# Side-chain choices for a minibinder against an Alteromonadales orphan protein

How can a small helical protein grip a surface where acidic and basic groups lie among aliphatic side chains, prolines and exposed backbone? Covering nonpolar atoms is generally favorable, but polar groups that lose their water need new partners. This is the problem posed by the site considered here, on an orphan protein from Alteromonadales.

Target sequence: METTEITKAQLLALLTSWKLGEIDAEALQNWMVTHYDPPEVKIGTGEAEWTQEAMNIVMNEYEIAKIAKFRLDNAQYAIDFVNCIESNFNQTKHLFIQDGFSD

Starting binder, 68 residues: SLAELWKGLSEKEQLSVAQEAKDILRDIYDELVKKIRRKPEFREFLPYRRAVYLKLVREAIEEARKNQ

A model of the two together, with the target as the first chain:
Amino acid sequence: METTEITKAQLLALLTSWKLGEIDAEALQNWMVTHYDPPEVKIGTGEAEWTQEAMNIVMNEYEIAKIAKFRLDNAQYAIDFVNCIESNFNQTKHLFIQDGFSD
Amino acid sequence: SLAELWKGLSEKEQLSVAQEAKDILRDIYDELVKKIRRKPEFREFLPYRRAVYLKLVREAIEEARKNQ
């Protein structure tokens, strides 16, 4: 599998599978661990800067968080954040971060 | 050239590095939260990600050379 590029469509497909219960939290996190790394993997090539930033934030958060904090009802916040536009980037980020992984 | 070093590893080596990096980065994340008393922003954490991966990739490359 080519690991040099992660597209918006790939991430959305994974998050949608999580939302629909097609994969469990462990599978979601394992995907993040194997596909999101700092060795210059290109994230969202061709997408706007706010979309690229949103993708990085979502992948990082799911990679780092404890599995016990993964909630299905937060999956849509992640999807909305990845689909953000410039004007709602901060709002969708706040919703994802606030509701995602706090105790 | 971290990306070039990374591409020099096999898939098995890359997976091993990623799993080890995750464990180390989780510990660093917890320590950083305690130090700054809030959840760090992604860009505040990114340098730690880069440093950990660089170290582990270099170690994996050196281990491979010893087995030549």

All structures and effects on binding are computed, with none measured. Each step edits the best design so far, and edited positions always belong to the binder.

## Step 1: Q19E+Y53W

Problem: What happens with an acid in helix 2 and a larger ring in helix 3?

Solution: The pair is predicted to be strongly deleterious. Binder Gln19 only grazes target Asn30 and Val33, while binder Tyr53 rests on target Asp37 and Pro38. The variant cannot be placed reliably, and neither edit can be blamed alone.

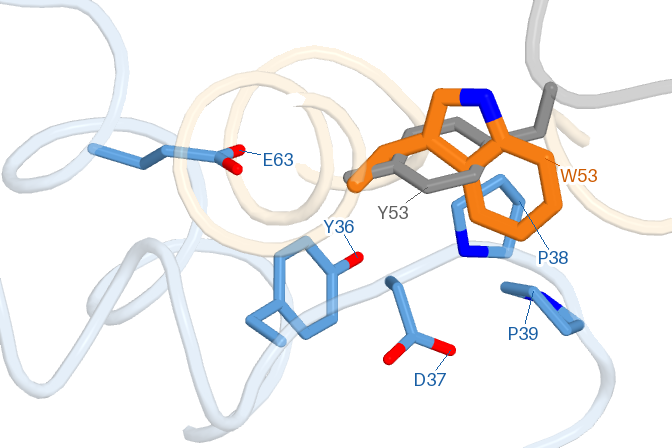
Y53W overlaid on the earlier pose near target Asp37 and Pro38, with the old side chain gray, the new one orange and target residues blue. The close-ups each come from a single predicted structure, whose polar contacts are dashed; a bond that most other predictions lack is treated as absent in the text.

## Step 2: E11L

Problem: How does leucine compare with glutamate early in helix 2?

Solution: It gives a much poorer predicted binder, with no dependable pose. Binder Glu11 merely brushes target Met1, so its contacts do not explain the loss.

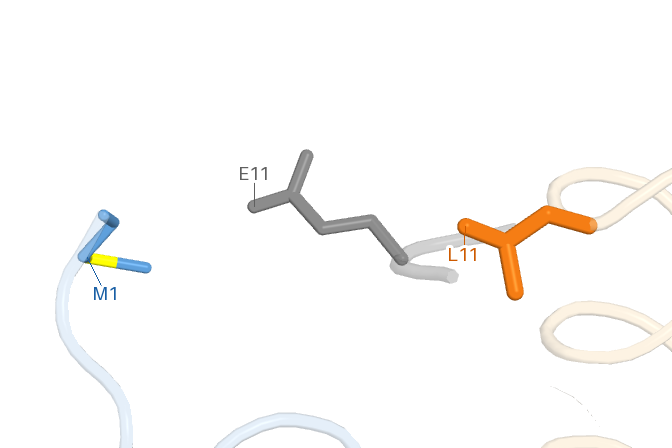
E11L overlaid on the earlier pose beside target Met1.

## Step 3: R43V

Problem: What if a helix 3 arginine becomes valine?

Solution: Binding is predicted to weaken greatly. Binder Arg43 forms a salt bridge with target Glu53. Short, uncharged valine cannot do so, which may be why the variant's placement is uncertain.

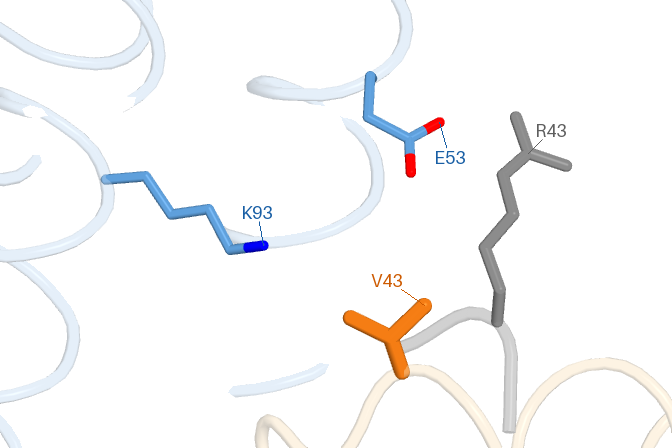
R43V overlaid on the earlier pose near target Glu53 and Lys93.

## Step 4: W6L+F42D

Problem: What follows from replacing aromatic residues in helices 1 and 3 together?

Solution: The variant is far inferior by the score and has no convincing pose. Binder Trp6 lies against target Asp37, and binder Phe42 against target Tyr36, Asn56, Ile57 and Asn60. Losing either ring could be responsible.

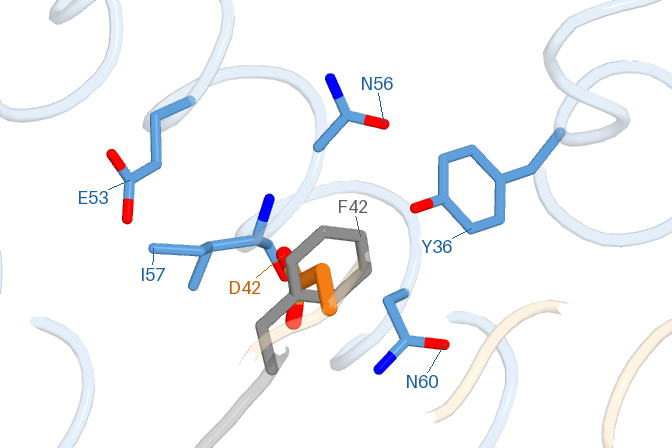
F42D among target Tyr36, Asn56, Ile57 and Asn60.

## Step 5: D30E

Problem: Does lengthening a helix 2 acid by one methylene matter?

Solution: The edit is predicted to strengthen binding greatly and is carried forward. Binder Asp30 has no steady partner, whereas Glu30 forms a salt bridge with target Lys66, probably thanks to its longer reach. Elsewhere, binder Gln19 settles against target Val33, and binder Lys39 gains a hydrogen bond to the backbone of target Ile97.

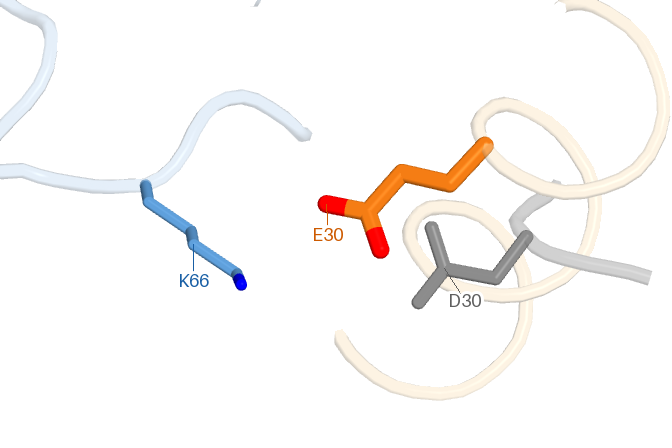
D30E beside target Lys66.

## Step 6: R26Y

Problem: How does tyrosine fare in place of a helix 2 arginine?

Solution: It is predicted to be highly deleterious, leaving the binding mode unresolved. Binder Arg26 hydrogen-bonds to the backbone of target Ile64 and Ala65 and leans on target Ile64 and Lys66. A rigid phenol probably cannot reproduce the several donors at arginine's flexible tip.

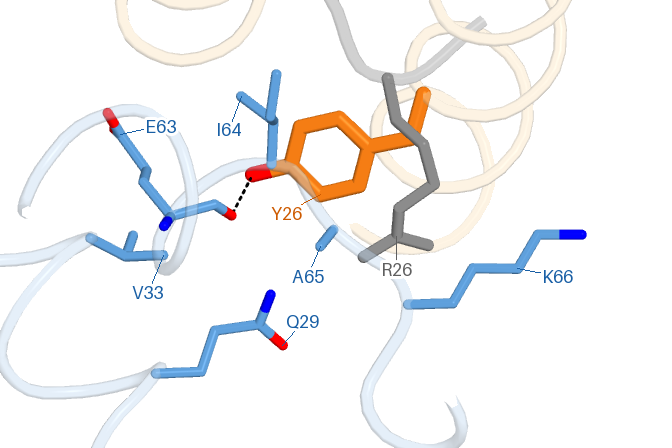
R26Y near target Ile64, Ala65 and Lys66.

## Step 7: F42D

Problem: What does this helix 3 aspartate do on its own?

Solution: It is enough to make a far poorer predicted binder, with no reliable placement. The edit removes the ring nestled among target Tyr36, Asn56, Ile57 and Asn60. Aspartate likely covers little of this patch, and its charge is costly to bury.

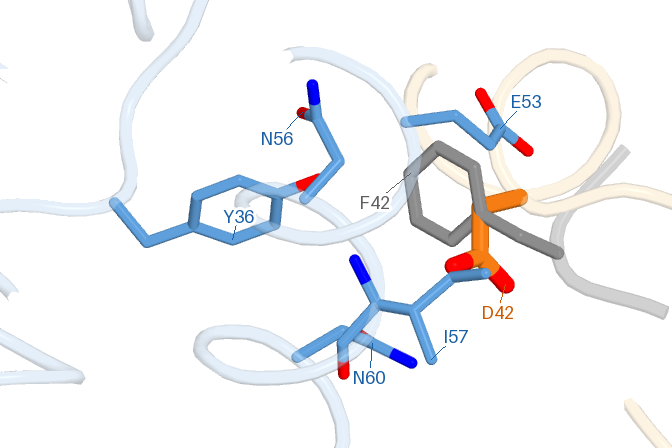
F42D with target Tyr36, Glu53, Asn56, Ile57 and Asn60.

## Step 8: K39L

Problem: What if the lysine in the loop before helix 3 becomes leucine?

Solution: Predicted binding weakens sharply, and the pose becomes uncertain. Binder Lys39 touches target Ile97 and hydrogen-bonds to its backbone. Leucine offers nonpolar surface but no side-chain donor, suggesting that the polar contact matters.

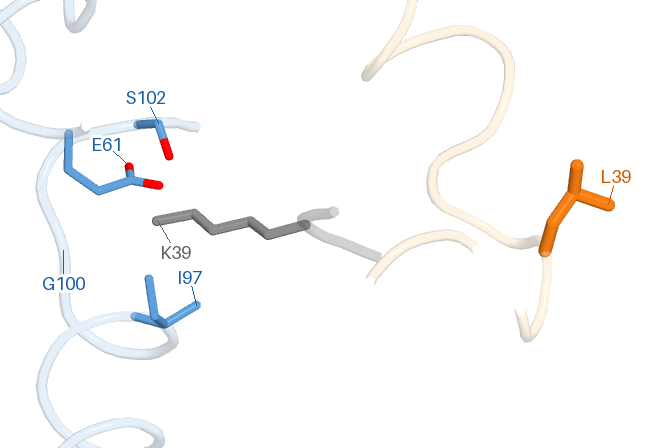
K39L overlaid on the earlier pose near target Glu61 and Ile97.

## Step 9: R50H

Problem: How does histidine compare with arginine at this helix 3 position?

Solution: By the score it is far inferior, and no trustworthy complex emerges. In the best design so far, binder Arg50 rests against target Pro39. That contact alone does not explain so large a drop.

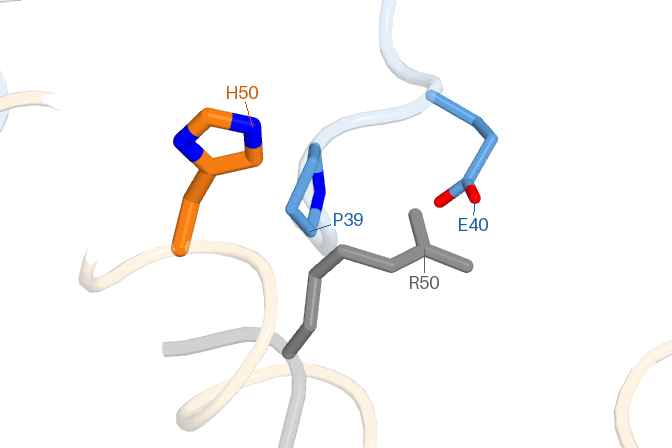
R50H overlaid on the earlier pose near target Pro39 and Glu40.

## Step 10: K22A+R50I

Problem: What comes of making two basic residues, in helices 2 and 3, nonpolar?

Solution: The combination is predicted to be very deleterious, with no clear pose. Binder Lys22 lies along target Val33 and Glu63, and binder Arg50 on target Pro39. Alanine probably cannot span lysine's contacts, but the effects of the edits cannot be separated.

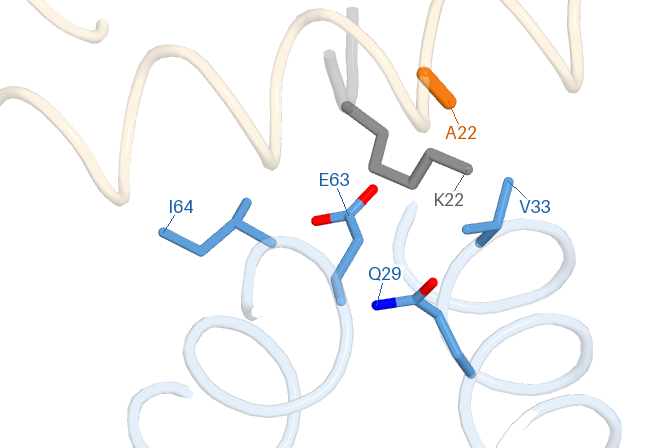
K22A overlaid on the earlier pose near target Val33 and Glu63.

## Step 11: F42V

Problem: What if the helix 3 phenylalanine shrinks but stays nonpolar?

Solution: The result is a poorer predicted binder. Valine keeps target Asn56 and Ile57 but no longer reaches Tyr36 or Asn60. Binder Phe45 also loses target Asn60 and Ile64, and binder Glu41 nears the like-charged target Glu53, although binder Lys39 gains contact with target Glu61. Size appears to matter alongside hydrophobicity.

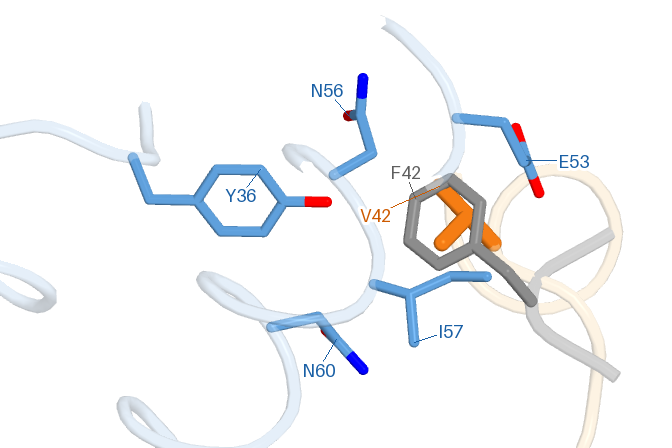
F42V among target Tyr36, Asn56, Ile57 and Asn60.

## Step 12: F45Y

Problem: What does an added hydroxyl do to the neighboring helix 3 ring?

Solution: It is predicted to weaken binding severely. Binder Phe45 sits against target Asn60 and Ile64, while the tyrosine variant cannot be positioned with confidence. The hydroxyl may be crowded, or buried without a partner.

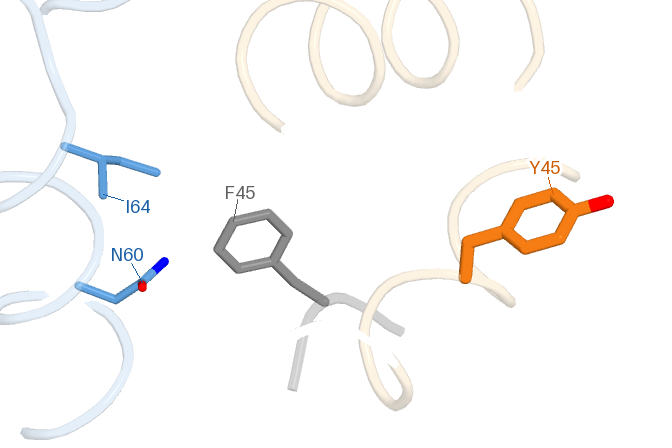
F45Y overlaid on the earlier pose near target Asn60 and Ile64.

## Step 13: W6L

Problem: How does the helix 1 change from tryptophan to leucine fare alone?

Solution: This variant is a much poorer predicted binder, with an unsettled pose. Binder Trp6 covers target Asp37 and Pro38, a stretch of loop that a broad indole probably fits better than leucine.

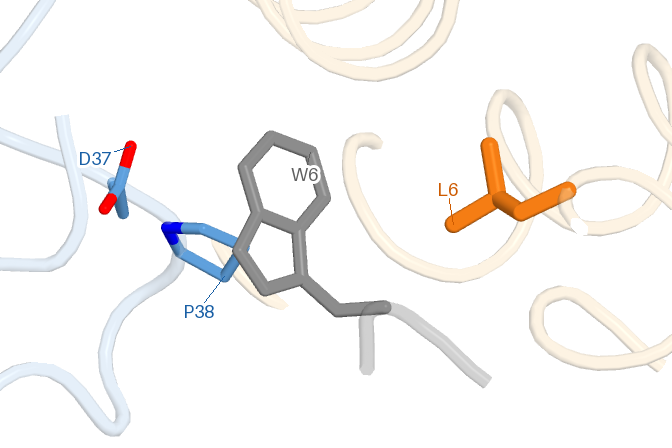
W6L overlaid on the earlier pose near target Asp37 and Pro38.

## Step 14: Q19F

Problem: What happens when a helix 2 amide becomes an aromatic ring?

Solution: The edit is predicted to be beneficial and is kept alongside D30E. Binder Gln19 contacts target Val33, whereas Phe19 spreads across target Asn30, Val33 and Thr34. Binder Leu15 also meets target Thr34. Broader coverage of this target helix plausibly explains the gain.

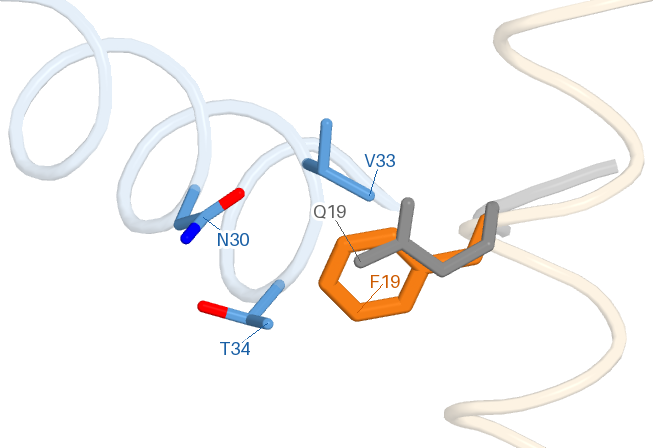
Q19F beside target Asn30, Val33 and Thr34.

## Step 15: W6L

Problem: With binder Phe19 in place, what does leucine in helix 1 do?

Solution: Again it is predicted to be strongly deleterious, and the complex is poorly defined. The added helix 2 packing apparently cannot make up for losing the indole on target Asp37 and Pro38.

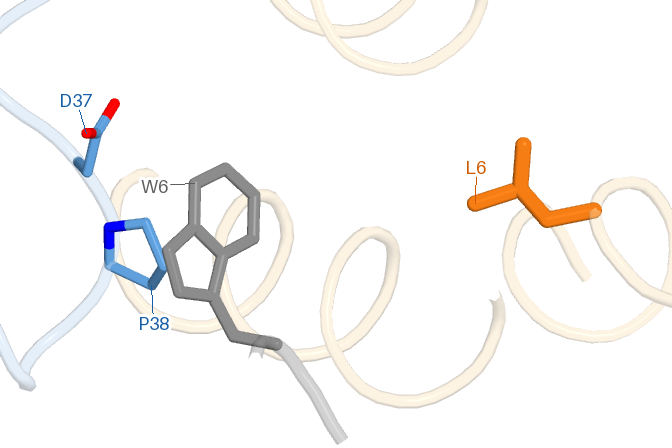
W6L superimposed on the earlier pose beside target Asp37 and Pro38.

## Step 16: K7R+R37G

Problem: What about arginine in helix 1 together with glycine in the loop after helix 2?

Solution: The pair is superior by the score, and both edits are carried forward. Neither position has a steady target contact before or after, so contacts do not explain the gain. Glycine might ease the loop's turn, but neither edit is tested alone.

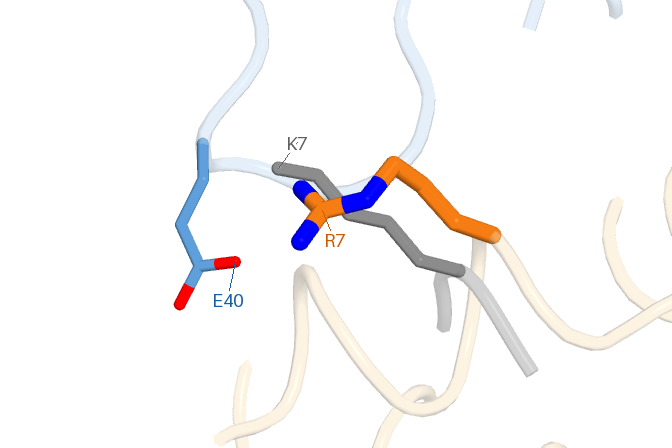
K7R with target Glu40.

## Step 17: F19Y+R50L

Problem: How do a ring hydroxyl in helix 2 and a leucine in helix 3 combine?

Solution: Together they are predicted to be neutral, and neither is kept. Binder Tyr19 still covers target Val33 and Thr34 and now hydrogen-bonds to Asn30. Binder Leu50 meets target Pro39, where Arg50 by now has no steady contact. However, binder Glu30 loses its salt bridge to target Lys66, so gains and losses may cancel.

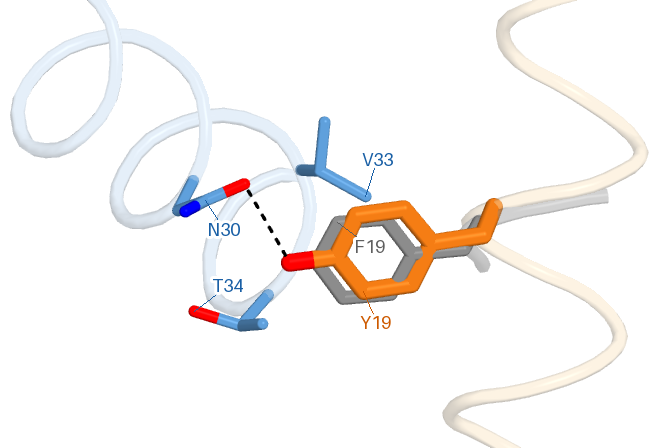
F19Y beside target Asn30, Val33 and Thr34.

## Step 18: W6L+F19I

Problem: What if branched aliphatic side chains replace rings in helices 1 and 2?

Solution: Binding is predicted to weaken greatly. Binder Leu6 only skims target Asp37, and binder Ile19 keeps just a faint touch on target Val33, giving up Asn30 and Thr34. Binder Leu15 loses target Thr34, and binder Tyr53 loses target Pro38 and Pro39. Since W6L is already deleterious alone in the predictions, the share due to F19I is unclear.

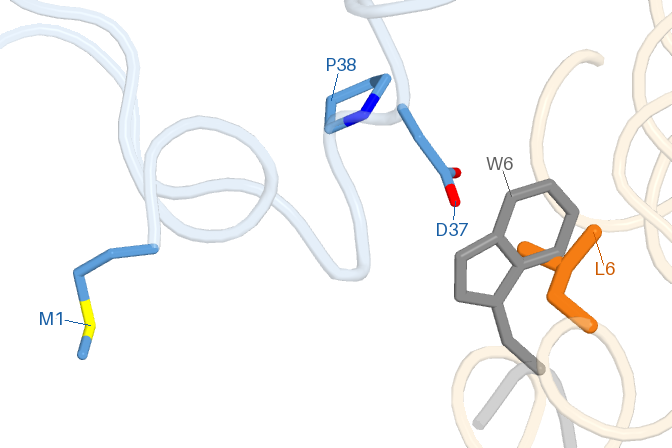
W6L with target Met1, Asp37 and Pro38.

## D30E+Q19F+K7R+R37G

The best design overall is the variant from step 16. It is a far better predicted binder than the start, with a confidently modelled interface.

Final sequence: SLAELWRGLSEKEQLSVAFEAKDILRDIYEELVKKIGRKPEFREFLPYRRAVYLKLVREAIEEARKNQ

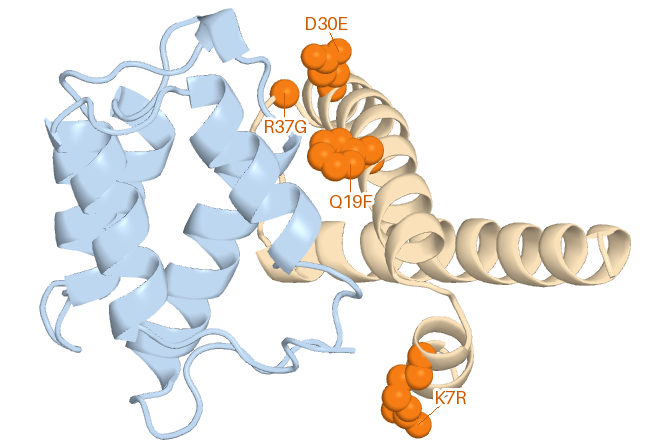
The final complex, with the target pale blue, the binder pale orange and side chains that differ from the start as orange spheres.

## What does this target want from a binder?

The predictions favor broad rings for packing. Binder Trp6 and Tyr53 cover the target loop from Asp37 to Pro39, although Tyr53 is never varied alone. Binder Phe19 covers the target helix around Val33, where tyrosine also seems tolerated. Binder Phe42 and Phe45 occupy the patch formed by target Tyr36, Asn56, Ile57, Asn60 and Ile64.

Around these rings, they favor long charged side chains: binder Glu30 for target Lys66, binder Arg26 and Lys39 for exposed target backbone, and binder Arg43, which pairs with target Glu53 in the starting design. The final model also pairs binder Glu41 with target Lys93, and binder Arg49 with target Tyr36, Asn60 and Glu63, though neither position is varied.

The predictions disfavor smaller side chains at binder positions 6 and 42, especially an acid at 42, as well as a hydroxyl at 45 and the uncharged replacements tried at 26, 39 and 43. Leucine at 11 and histidine at 50 are disfavored too, for reasons the contacts leave open.